Client: The target is the DH domain of the human proto-oncogene DBL: LKNHVLNELIQTERVYVRELYTVLLGYRAEMDNPEMFDLMPPLLRNKKDILFGNMAEIYEFHNDIFLSSLENCAHAPERVGPCFLERKDDFQMYAKYCQNKPRSETIWRKYSECAFFQECQRKLKHRLRLDSYLLKPVQRITKYQLLLKELLKYSKDCEGSALLKKALDAMLDLLKSVNDS

The starting minibinder is: QNPEALKPYVDMMEDLLKEIEGKISDKDKRALERRIRQFREIGSSFYISMFLFIVLSIDISDEALRKARALIDFVENQ

Consultant: Every structure and binding outcome here is a computer prediction, not a measurement.

Client: How does the binder mutant R35N/Q78T, or R35->N/Q78->T, fare?

Consultant: It scores level with the starting design, which remains our reference. Binder position 35 loses its hydrogen bond to target N179, while position 78 keeps its backbone bond to target S132. Binder R34 replaces K27 in a salt bridge with target D180, perhaps compensating.

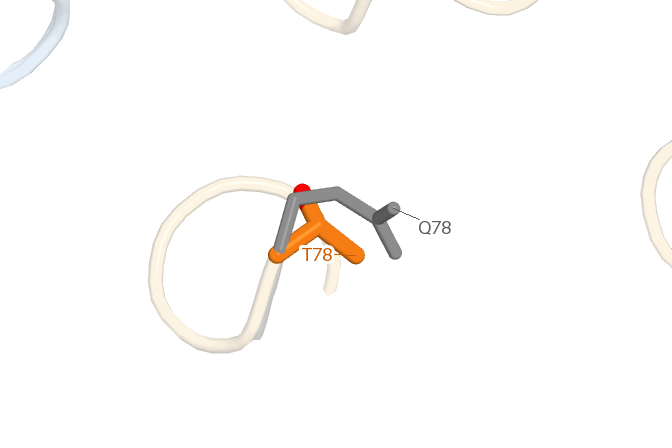
Q78->T is shown with the old side chain gray and the new one orange; target residues, blue in close-ups, are too distant to appear here. The close-ups each come from a single predicted structure, whose polar contacts are dashed; a bond that most other predictions lack is treated as absent in the text.

Client: What about S44->D/F53->I/L65->F?

Consultant: That scores below the reference. Binder S44 hydrogen-bonds to target E105, whereas aspartate puts like charges together. Isoleucine at 53 retains much of phenylalanine's hydrophobic packing, and the ring at 65 adds contact with target L146, K149 and E150. Repulsion is a plausible cause, though it isn't isolated.

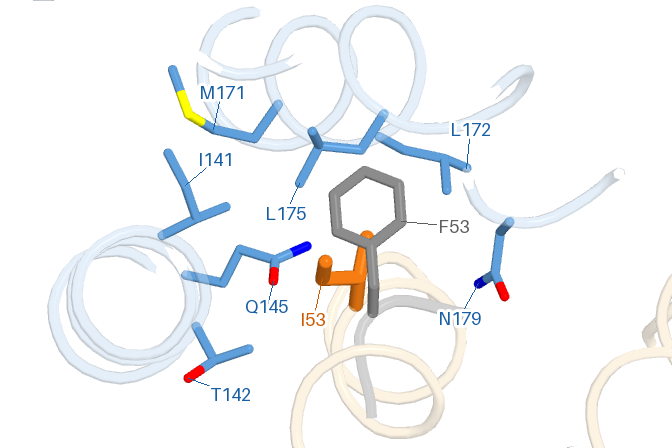
F53->I is shown with target I141, T142, L172 and L175.

Client: And I42->Y/I58->Q/V75->H?

Consultant: It scores about the same, so the reference stays. Binder position 42 is peripheral with either side chain. Position 58 bonds to target K149 through its backbone, which glutamine preserves, and histidine at 75 still hydrogen-bonds to target Q139.

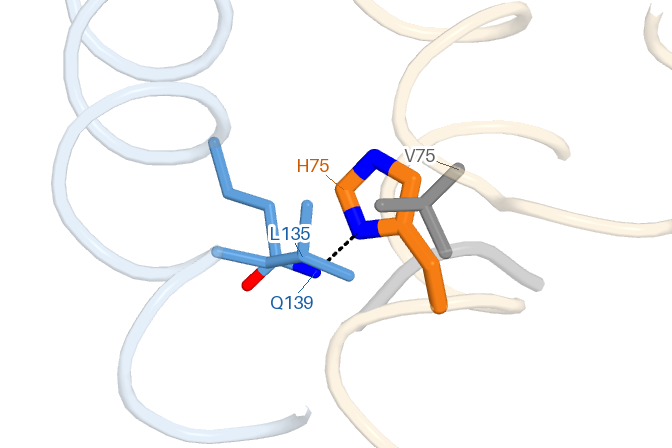
V75->H is shown beside target L135 and Q139.

Client: What happens with F53->Q/L56->D/R69->N?

Consultant: The mutant scores below the reference. Binder F53 rests against target I141, M171, L172 and L175; glutamine finds hydrogen bonds but keeps only L175 from that hydrophobic patch. Aspartate at 56 shifts its packing from target Q145 and K149 to L146, and position 69 loses its salt bridge to target E150. Any of these could contribute.

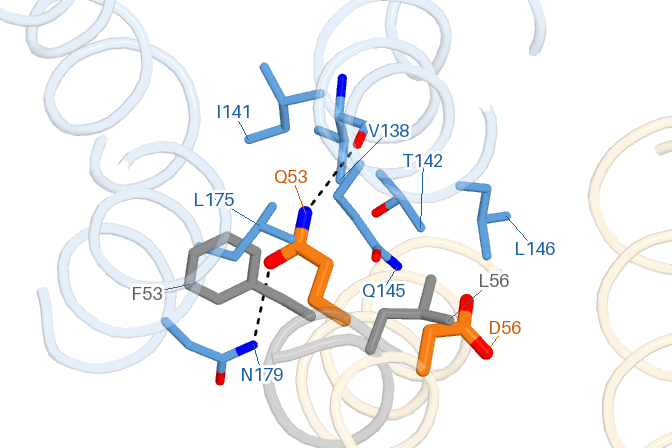
F53->Q/L56->D is shown with target V138, I141, Q145, L146 and L175.

Client: How about M50->H/I54->Q?

Consultant: This one roughly ties with the reference and isn't kept. Histidine preserves methionine's contact with target V178 and adds a hydrogen bond to its backbone. It also lies against target N179, possibly making up for the packing that glutamine at 54 gives up there.

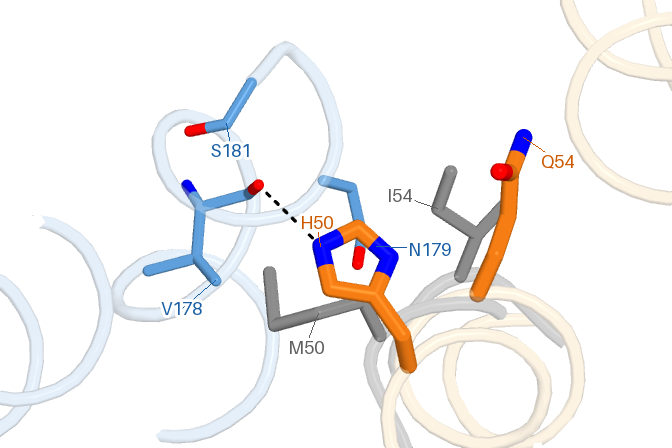
M50->H/I54->Q is shown near target V178, N179 and S181.

Client: Where does M50->S/L56->Q/V75->H land?

Consultant: Below the reference. Serine at 50 trades packing against target V178 for hydrogen bonds to target N179, while binder R34 and R35 lose theirs to that residue. Glutamine at 56 stops packing against target K149, and histidine at 75 only grazes target Q139. The new polar contacts may not repay the lost packing.

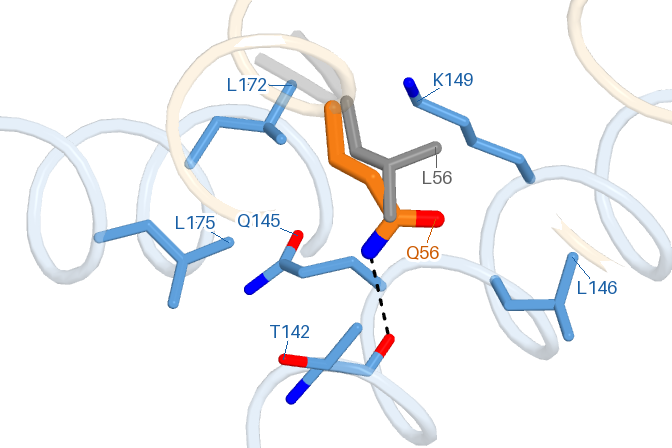
L56->Q is shown among target T142, Q145, L146 and K149.

Client: What does K27->Y/R69->Y do?

Consultant: It scores above the reference and takes its place. Both positions give up salt bridges, 27 with target D180 and 69 with target E150. Tyrosine at 69 still leans on target L146 and removes a positive charge near target K143, while binder F53 gains contact with target V138 and V178. These changes may help, but neither mutation can be credited alone.

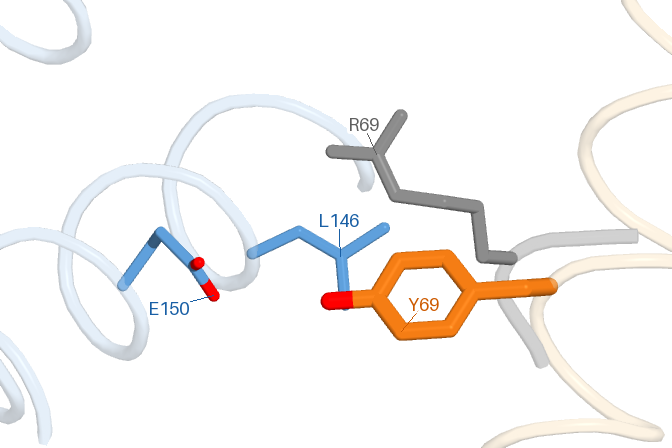
R69->Y is shown with target L146 and E150.

Client: From there, what about F53->V/Y69->L/I72->M?

Consultant: That scores below the new reference. Valine at 53 still reaches target L175 and V178 but loses V138 and I141, and leucine at 69 hardly meets target L146. Methionine at 72 picks up that contact and target K143. The smaller residues at 53 and 69 may fill the interface less well.

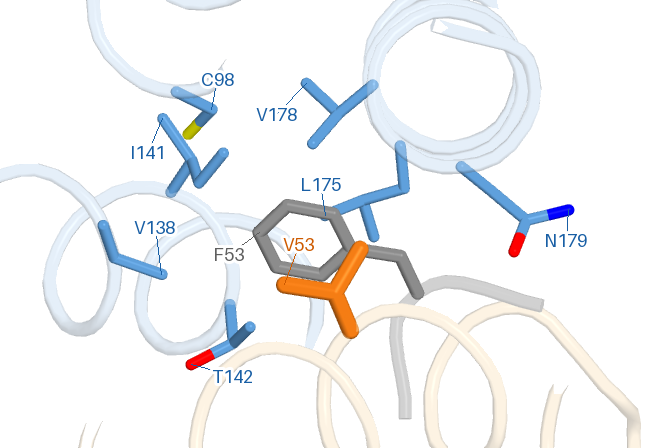
F53->V is shown with target V138, I141, L175 and V178.

Client: And I42->Q/S49->D/M50->L?

Consultant: It also scores below the reference. Binder position 42 stays marginal, aspartate at 49 sits closer against target V138, and leucine at 50 keeps target N179 but loses V178. Binder V75 and Q78 lose backbone hydrogen bonds. An aspartate without a polar partner could be costly, though the contacts don't settle the cause.

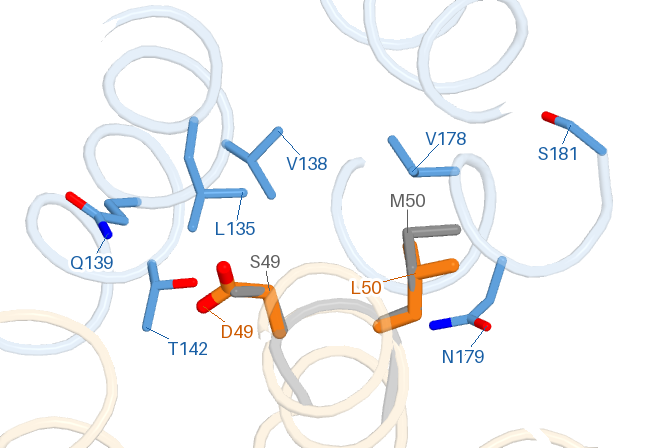
S49->D/M50->L is shown with target V138, T142, V178 and N179.

Client: How does S49->D/F53->M/Y69->R compare?

Consultant: This mutant scores above the reference, and all three mutations carry forward. Where serine only brushed target V138, aspartate now packs there and hydrogen-bonds to target T142. Flexible methionine keeps phenylalanine's hydrophobic partners, and the restored arginine forms salt bridges with target E8 and E150. Finding a polar partner may be what suits aspartate to this combination.

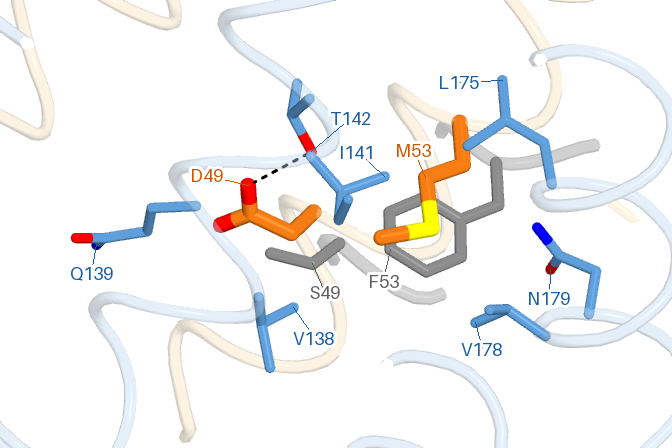
S49->D/F53->M is shown with target V138, Q139, I141, T142 and L175.

Client: What comes of M50->L/S57->K/K67->L?

Consultant: It scores slightly above the reference and replaces it. Leucine at 50 moves from target V178 to N179, adding a backbone hydrogen bond. Lysine at 57 lies against target L172, which the shorter serine scarcely reaches. Binder position 67 has no lasting target contact either way, and the small gain can't be assigned to one mutation.

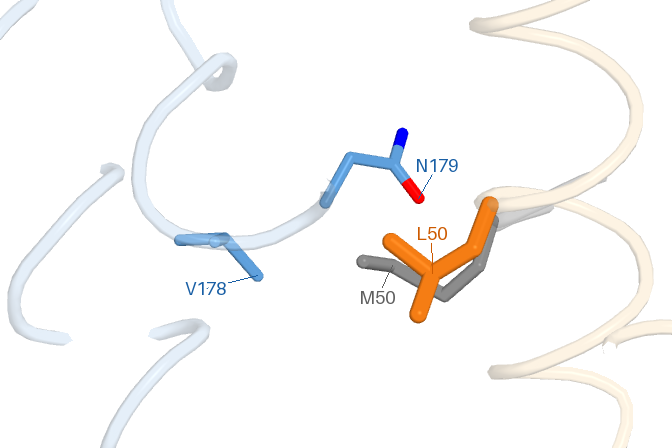
M50->L is shown beside target V178 and N179.

Client: What about L56->E/I60->W/R69->H?

Consultant: That scores far below the reference. Histidine at 69 loses arginine's salt bridges and its packing against target L146. Glutamate at 56 brings a charge against that same leucine, and tryptophan at 60 moves there from target K149. Binder D49 also loses its bond to target T142, so several costs probably add up.

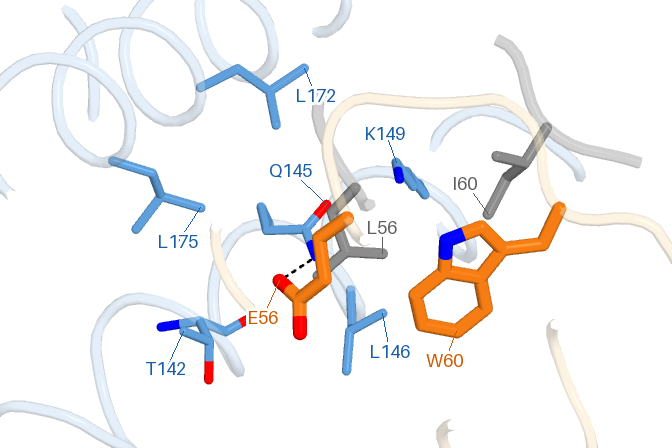
L56->E/I60->W is shown with target T142, Q145, L146 and K149.

Client: And R69->Y/D73->E/Q78->Y?

Consultant: Again the score falls far below the reference. Tyrosine at 69 replaces the salt bridges with a hydrogen bond to target E150, while positions 73 and 78 remain peripheral. Binder D49 again loses target T142. R69->Y belonged to an improved mutant earlier, so its effect may depend on context, or the accompanying mutations may be responsible.

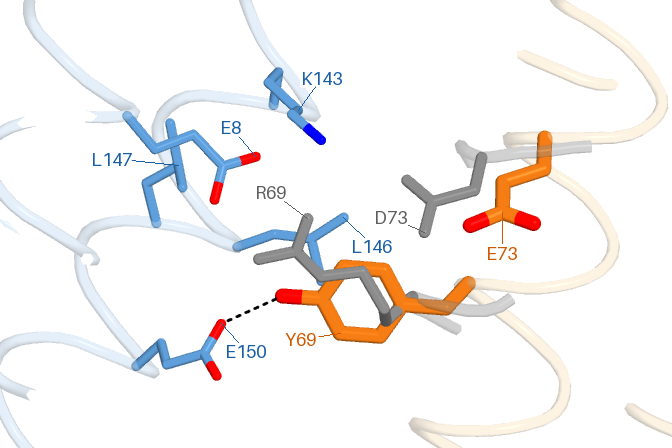
R69->Y/D73->E is shown with target E8, K143, L146 and E150.

Client: How does R34->L/M53->Y do?

Consultant: It scores slightly below the reference. Position 34 gives up only glancing contacts. Tyrosine at 53 keeps target I141 and L175 and bonds to the backbone of target V138, but binder K57 now sits near target K176, and binder D73 near target E8. Those like charges might outweigh the gain.

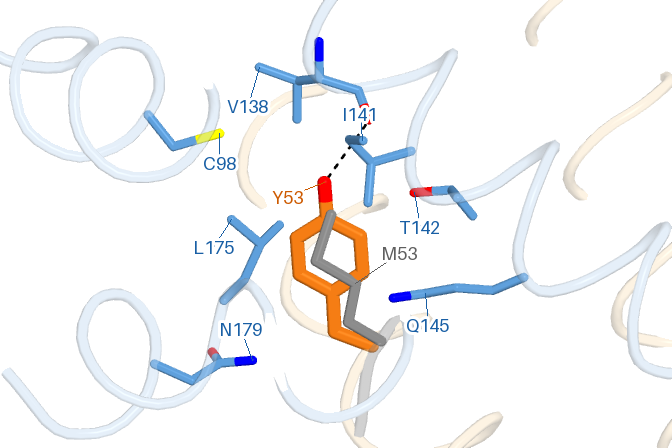
M53->Y is shown with target V138, I141, T142, Q145 and L175.

Client: What about R35->F/L50->H/D62->Q?

Consultant: The mutant scores far below the reference. Binder positions 35 and 50 both lose their hydrogen bonds to target N179, and position 62 loses its salt bridge to target K153. Phenylalanine cannot donate arginine's side-chain bonds, and glutamine lacks aspartate's charge. Earlier mutants tolerated losing R35 or carrying H50, so the combined loss may be what matters.

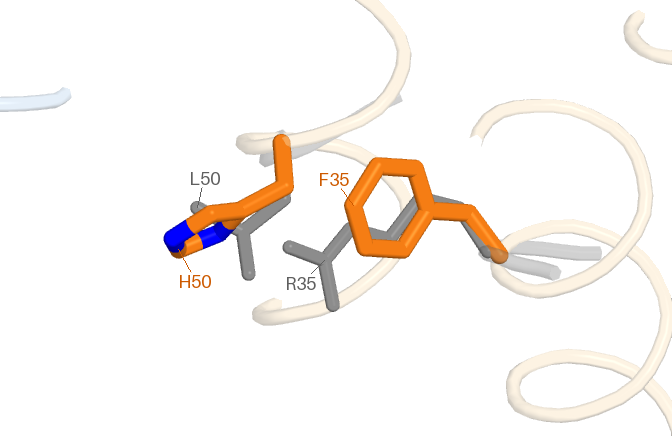
R35->F/L50->H is shown with the old binder laid onto the new pose and no target residue near enough to draw.

Client: Which design comes out best overall?

Consultant: The one carrying K27->Y/S49->D/M50->L/F53->M/S57->K/K67->L, which scores far above the start and has a confidently predicted interface: QNPEALKPYVDMMEDLLKEIEGKISDYDKRALERRIRQFREIGSSFYIDLFLMIVLKIDISDEALRLARALIDFVENQ

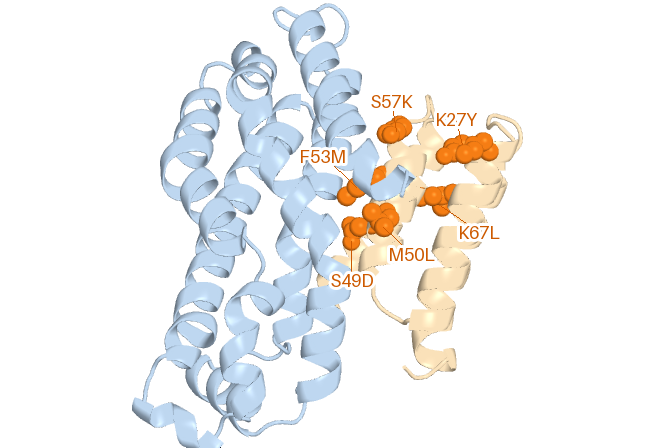
The final complex is shown with the target pale blue, the binder pale orange and the side chains that differ from the start as orange spheres.

Client: So what does this target want from a binder?

Consultant: The predictions favor a hydrophobic face on the binder's third helix. Binder F46 meets target P102 and V138, binder M53 covers target I141 and L175, and binder L56 lies against target Q145 and L146. Methionine or phenylalanine appears to suit position 53, and leucine position 56.

Around that face, they favor matched polar partners: binder R35 and the backbone of L50 with target N179, binder S44 with target E105, and binder D49 with target T142. On the fourth helix, binder R69 pairs with target E8 and E150, while binder D62 and E76 pair with target K153 and K143, respectively.

They disfavor mutants with valine, isoleucine or glutamine at binder position 53, polar or acidic residues at 56, an acid beside target E105, or the joint loss of contacts at binder positions 35, 50 and 62. Because every mutant combines mutations, these preferences remain inferences about predicted binding.